Designing a minibinder for an actinomycete anti-sigma factor antagonist

How does a binder cover a greasy patch while satisfying the polar groups around it? The site on this target, an anti-sigma factor antagonist from Actinomycetes, offers isoleucine, valine and proline side chains mixed with serine, threonine and exposed backbone. Glutamates line one helix and arginines another. Burying the nonpolar surface is generally favorable, but any polar group that loses its water needs a new partner.

The target sequence, which may be one domain of the protein, is: MNEEQFKESSLLTVRAAEVAGLMVVAVEGEIDVDTADDVLNAVRLGFASERPALIADLTLVSFFGSTGISTLISAHELAEEHGKKLHIVAPQRAVRRPLQVTGVADVLSLYDSVEEAVSALKPVPSE

The starting binder, a minibinder of 83 residues in three helices, is: SLTRRERRRLRLYRRLARIYDRSEERLPEIEERLEELRRRREEGEEDEEEIEEEIEELRQDYNAIIDLLNTPIFQEAIRVVRQ

Backbone model:
Amino acid sequence: MNEEQFKESSLLTVRAAEVAGLMVVAVEGEIDVDTADDVLNAVRLGFASERPALIADLTLVSFFGSTGISTLISAHELAEEHGKKLHIVAPQRAVRRPLQVTGVADVLSLYDSVEEAVSALKPVPSE
Amino acid sequence: SLTRRERRRLRLYRRLARIYDRSEERLPEIEERLEELRRRREEGEEDEEEIEEEIEELRQDYNAIIDLLNTPIFQEAIRVVRQ
Repeated sequence: MNEEQFKESSLLTVRAAEVAGLMVVAVEGEIDVDTADDVLNAVRLGFASERPALIADLTLVSFFGSTGISTLISAHELAEEHGKKLHIVAPQRAVRRPLQVTGVADVLSLYDSVEEAVSALKPVPSE
Repeated sequence: SLTRRERRRLRLYRRLARIYDRSEERLPEIEERLEELRRRREEGEEDEEEIEEEIEELRQDYNAIIDLLNTPIFQEAIRVVRQ
């Protein structure tokens, strides 16, 4: 049962948890004009946790278009402002293919799983 | 002189502008491949299902590129870098 608002735009869930000493922000649902700010706010809060890096786990994102691309670029810039690293987990074709075809993947650090992203970050540089 | 934030922003815009240019260059390549596949389909070649799948995949790639070229941050980057 959803919350009966603007259904598609109200079905975004963002959760945060610590995995292997790193902050993981997991996003589920649709990234669009109505939800992009929620994603960016979660990323901003994740960088405030004093961890050297943040993993944005998009495994359960079901809709990803130009707003999603803009959101990830904004999140990347936010990480740069905080002197932090942003790592993005996106195994599904619906997210990975647009990023690869357009070349936006070259700006981002993409992984197929949280485990892969964690492995790439150890040891984590001090900041 | 530019601030640290302004220098970081300009570096990002240069990267985005390069992405924009590479994406734009891919459009005619995709169009050429689509034309080839449509011709093969019209000629009735034996792998029709595979042809249709590739056509759909390329159409999705084309649309993703068009969406990127129309995305405000990319258009701003091109405007700033080419000025």

All structures and outcomes here are predictions from a modelled interface, not measurements.

At the start, the binder's first helix runs from the target's E77, E80 and E81 to its V101–V107 stretch. The second helix faces the target's R93, R97, V101 and T102, and the third meets the target's I73 and V104. Each mutant is made from the best design so far, called the parent, and compared with it. Edits always refer to the binder.

1. In the first helix, what does R9K do? The mutant ranks about level with the parent, which stays. R9 forms a salt bridge with the target's E77, whereas lysine only grazes that residue. Either the retained positive charge is enough, or this bridge contributes little.

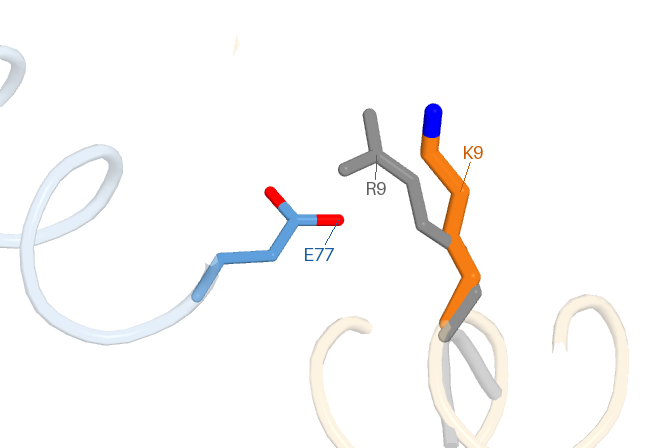
R9K beside the target's E77, with the old side chain gray, the new one orange and target residues blue. In every panel, a dashed line is a polar contact in that particular model; a bond that most other predictions lack is treated as absent in the text.

2. What follows from I65V, which removes one carbon from a side chain in the second helix? The prediction hardly moves, and the edit is not kept. I65 rests against the target's V101, while valine makes only glancing contact with V101 and T102. Close packing from this position appears to matter little.

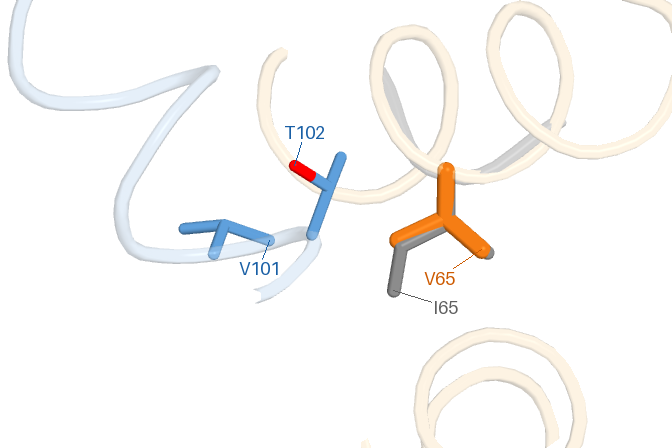
I65V with the target's V101 and T102.

3. How does D61L, also in the second helix, compare with the parent? It ranks far lower and is dropped. D61 forms a salt bridge with the target's R97 and lies against V101. With leucine, the binder cannot be placed reliably on the target. Leucine has a similar branched shape but no charge, which suggests that the carboxylate matters.

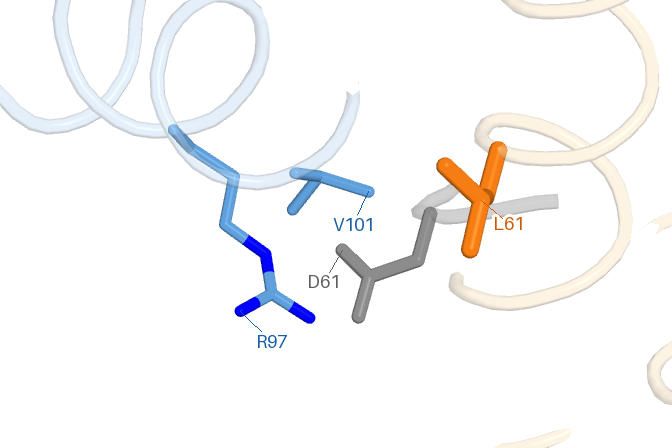
D61L with the target's R97 and V101.

4. What if that position becomes aromatic, as in D61F? This edit is predicted to destabilize the complex greatly, so D61 stays. A ring can in principle stack against an arginine such as the target's R97, but the model finds no dependable arrangement for this mutant. The lost salt bridge, the added bulk or both may be responsible.

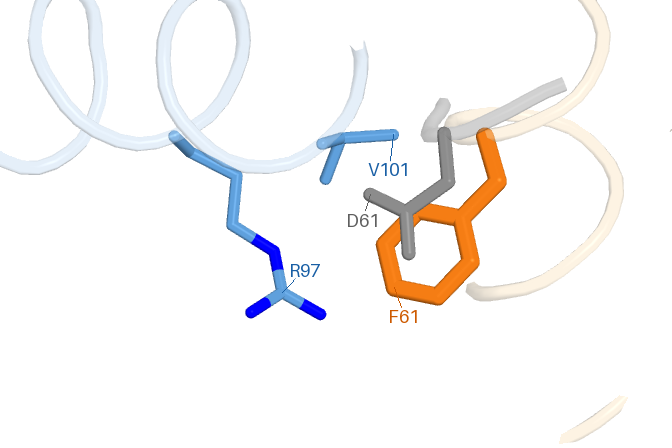
D61F near R97 and V101 of the target.

5. Does R26K, in the first helix, change the ranking? It comes out ahead in the prediction and becomes the parent. Arginine and lysine both donate a hydrogen bond to the backbone of the target's V101, so the contacts do not explain the gain. The smaller charged tip of lysine may fit more easily there, though that is conjecture.

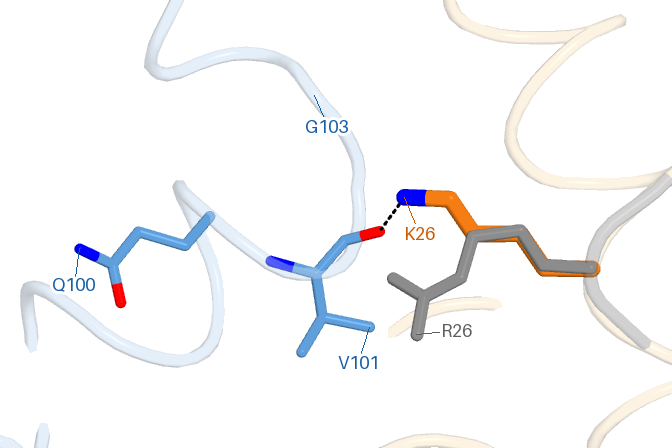
R26K with the target's Q100, V101 and G103.

6. With K26 in place, what comes of D61E, which keeps the charge and adds a methylene? The mutant ranks far lower and is set aside. Aspartate pairs with the target's R97, but glutamate leaves the binding geometry uncertain. Negative charge alone is evidently insufficient, and the carboxylate probably has to sit at aspartate's distance from the helix.

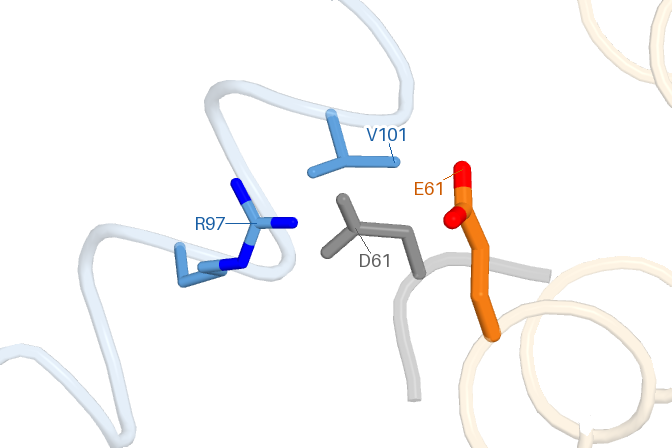
D61E alongside the target's R97 and V101.

7. How does S23Y fare in the first helix? It is expected to hurt badly, and the parent stands. S23 makes a hydrogen bond to the backbone of the target's T102, while the tyrosine mutant has no trustworthy placement. Tyrosine also has a hydroxyl, but carries it beyond a large ring that probably does not fit so close to the target's main chain.

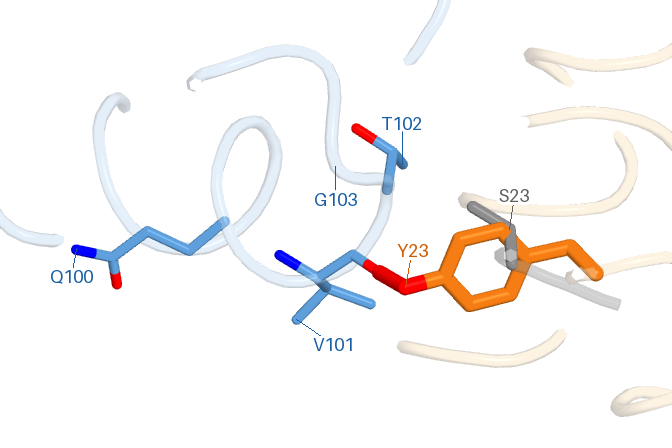
S23Y with the target's Q100, V101, T102 and G103.

8. What is the effect of L68Q in the second helix? The mutant comes out far behind in the prediction, so leucine remains. L68 sits against the target's T102, and with glutamine the model no longer settles on a bound arrangement. A plausible reason is that this spot is sheltered from water, making a polar amide costly to bury.

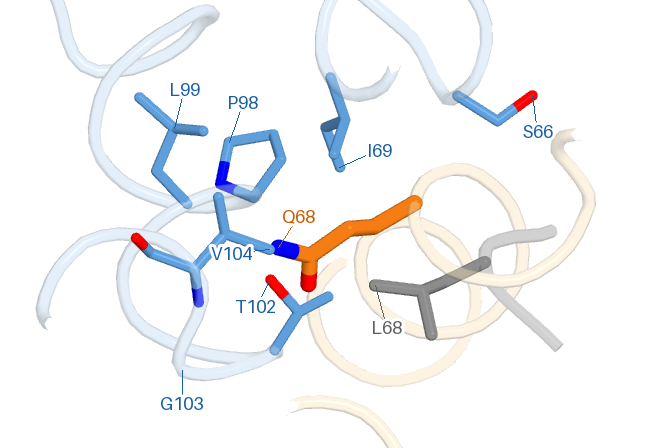
L68Q laid onto the parent's pose, among target residues including I69, P98, T102 and V104.

9. Where does D61Y rank, with its ring and hydroxyl? It ranks far lower than the parent and is discarded. No convincing interface replaces the one in which aspartate meets the target's R97 and V101. A neutral hydrogen-bonding group on a long, rigid side chain apparently cannot stand in for the short carboxylate.

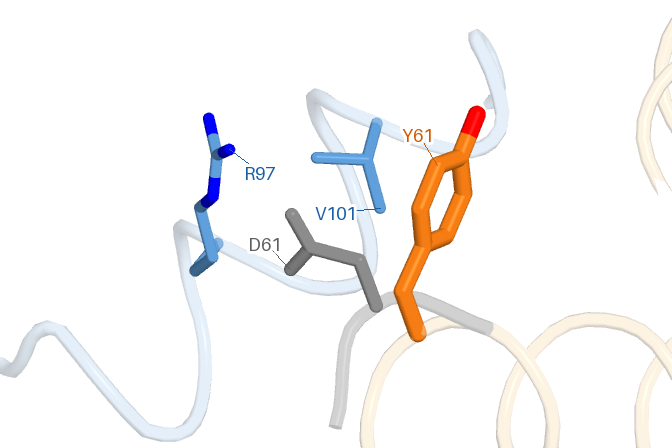
D61Y with R97 and V101 of the target.

10. What about D61M, which supplies a flexible, unbranched side chain? It is predicted to destabilize the complex severely, and D61 is retained. Methionine cannot form the salt bridge to the target's R97, and the binder's position becomes uncertain. Since aliphatic, aromatic and longer acidic replacements all fall far behind, the position seems to need both the charge and the size of aspartate.

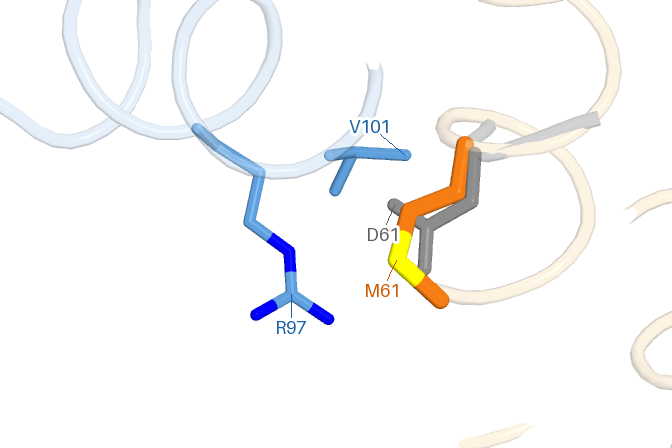
D61M next to the target's R97 and V101.

11. Does E24L, trading a charge for a hydrocarbon in the first helix, make a difference? The ranking is essentially unchanged, and so is the parent. Neither residue keeps a lasting contact with the target. Neighbors in a helix point about 100 degrees apart, so position 24 can miss a surface that position 23 touches.

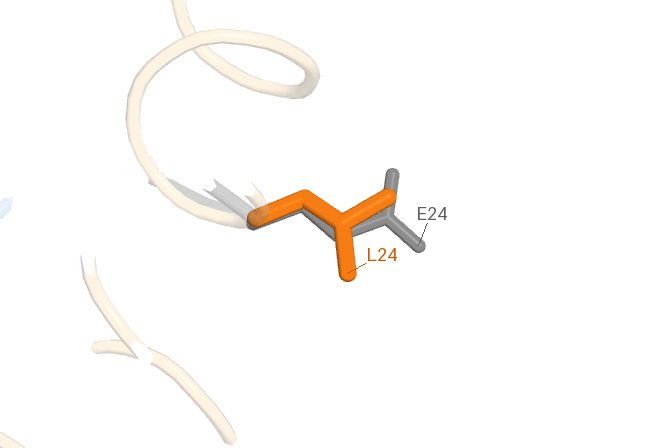
E24L, with no target residue near enough to draw.

12. What does S1H do at the binder's amino terminus? It is expected neither to help nor to hurt, and is not carried forward. Serine in this loop has no consistent contact with the target, and histidine gains none, which fits the neutral result.

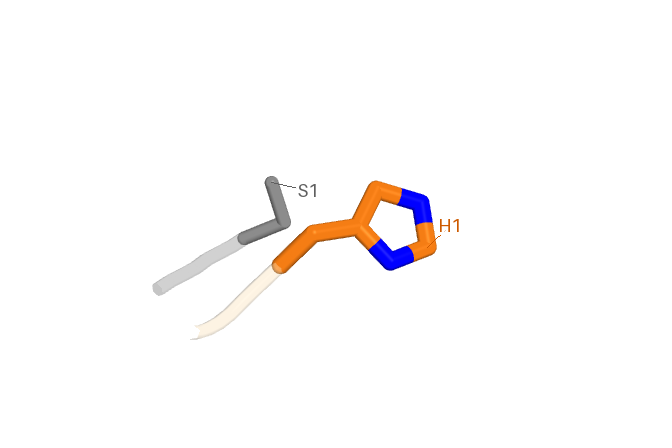
S1H, with no target residue in drawing range.

13. How does Y62F, which removes a hydroxyl in the second helix, compare? It roughly ties with the parent, which keeps its place. Neither ring engages the target steadily. Elsewhere, the binder's I65 loses its contact with the target's V101 at no evident cost, in agreement with the result for I65V.

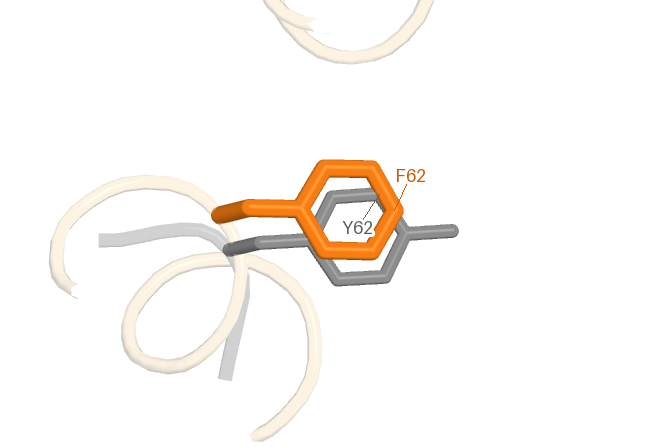
Y62F, with no target residue close enough to show.

14. What happens with S23N, which puts a small amide in the first helix? The mutant ranks higher and becomes the parent, now carrying S23N/R26K. Asparagine keeps the hydrogen bond to the backbone of the target's T102 and also nestles against that residue. It seems to fill space that serine leaves open, without the bulk that probably counts against tyrosine.

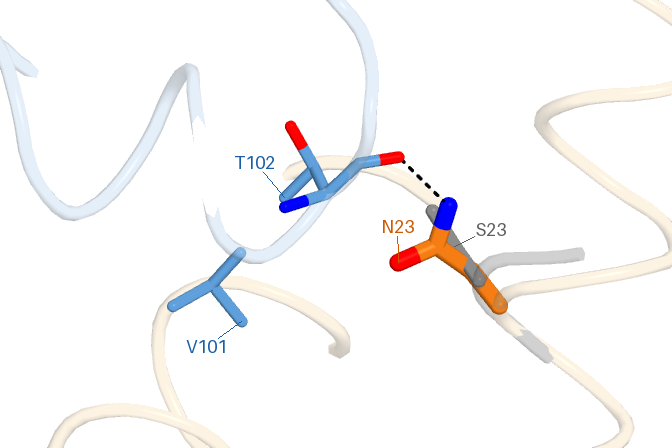
S23N with the target's V101 and T102.

15. In the second helix, how does A64E fare? It comes out behind in the prediction and is not kept. Alanine touches the target's P98, and so does glutamate. The binder's L68 gains contact with the target's I69, while the binder's F74 loses contact with the target's V104. That exchange gives no clear explanation, but placing a charge against a nonpolar proline ring probably carries a cost.

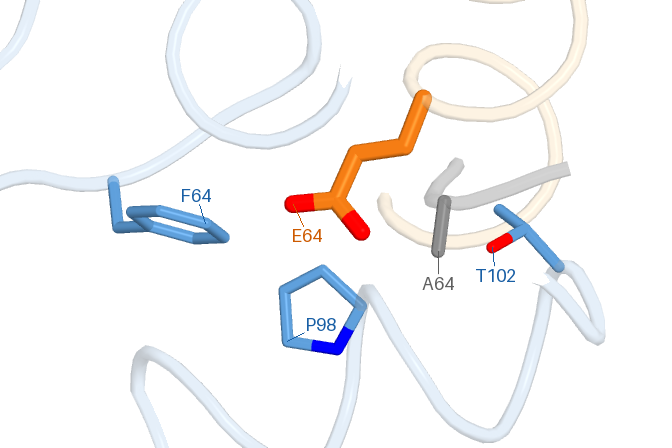
A64E with the target's F64, P98 and T102.

16. What does R15K do in the first helix? The predicted standing stays about the same, leaving the parent in place. R15 donates a hydrogen bond to the backbone of the target's D106 and leans on V107. Lysine loses that bond and only brushes V107, while the binder's I19 picks up contact with the target's G103. The arginine contacts may be minor, or the new contact may offset their loss.

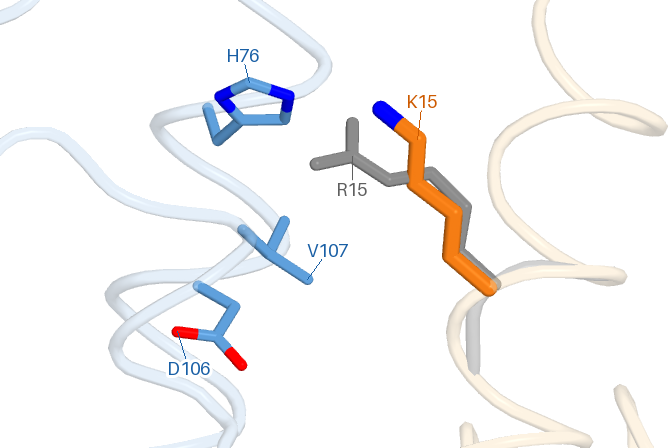
R15K with the target's H76, D106 and V107.

17. What is the result of A64L, a larger nonpolar side chain in the second helix? The edit is predicted to stabilize the complex, and this mutant becomes the parent. Where alanine reaches only the target's P98, leucine spans G65, S66, P98 and T102. The binder's L68 also gains the target's S66 and I69, and the binder's T71 meets the target's S70. Contacts from the binder's I65 to V101 and from its F74 to V104 are lost. The broader packing probably outweighs those losses, and the contrast with glutamate suggests that added size here should be nonpolar.

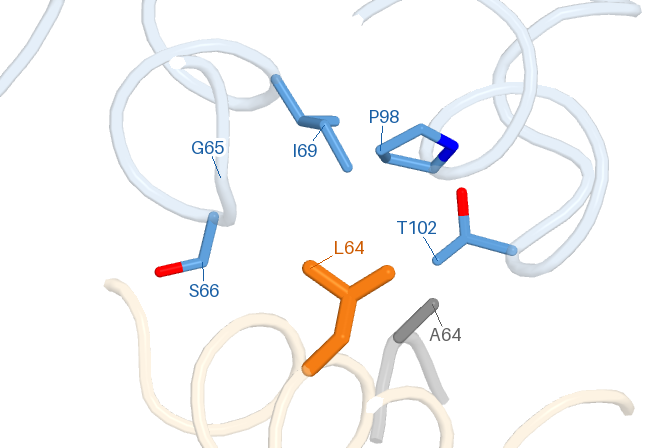
A64L among the target's G65, S66, I69, P98 and T102.

18. How does R15V, removing both length and charge, compare with this parent? It ranks about the same, so R15 stays. Valine cannot make arginine's hydrogen bond to the backbone of the target's D106, and it scarcely reaches V107. Together with R15K, this suggests that the contacts at position 15 add little to predicted binding.

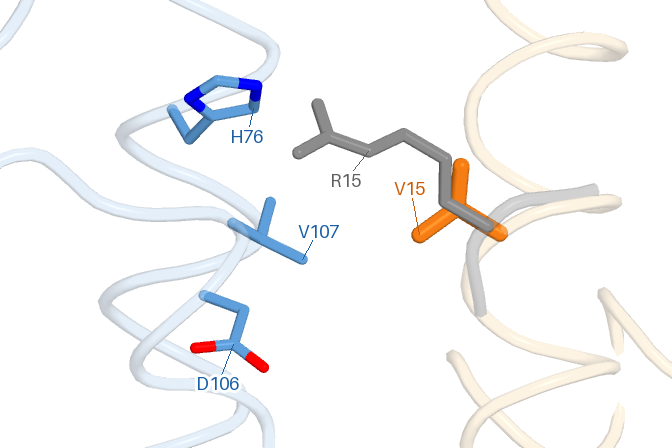
R15V near H76, D106 and V107 of the target.

The best design carries S23N/R26K/A64L. It ranks far higher than the starting binder, and its interface is predicted with confidence.

Its sequence is: SLTRRERRRLRLYRRLARIYDRNEEKLPEIEERLEELRRRREEGEEDEEEIEEEIEELRQDYNLIIDLLNTPIFQEAIRVVRQ

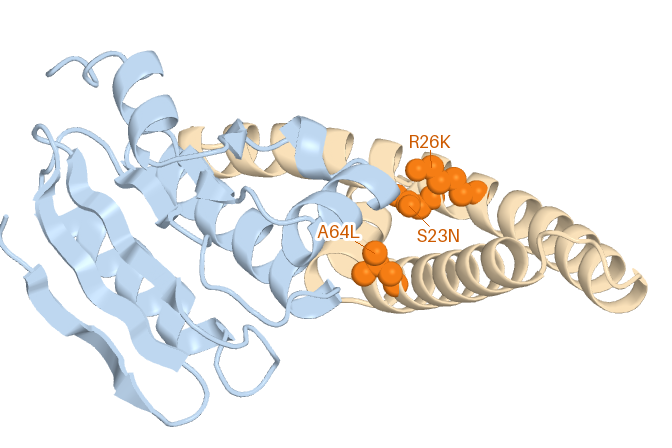
The whole final complex, with the target pale blue, the binder pale orange and the side chains that differ from the start as orange spheres.

The predictions favor a binder that fits closely around the target's R97, P98, V101 and T102. On the binder's second helix, that means aspartate at 61 to pair with R97, and leucines at 64 and 68 to cover the surface between the target's G65–I69 and P98–T102 stretches. On the first helix, they favor hydrogen-bond donors suited to the target's backbone: asparagine over serine at 23, facing T102, and lysine over arginine at 26, facing V101. The binder's L16, I19, I73 and F74 add nonpolar contact with the target's I73 and V104, although no edit tests their importance.

Binder positions 9, 15 and 65 tolerate the replacements tried despite touching the target, and the edits at 1, 24 and 62, which lack steady contacts, bring no gain. The changes to avoid, according to the predictions, are replacing D61, even with glutamate, placing a large ring at 23, and putting an acid at 64 or a polar amide at 68.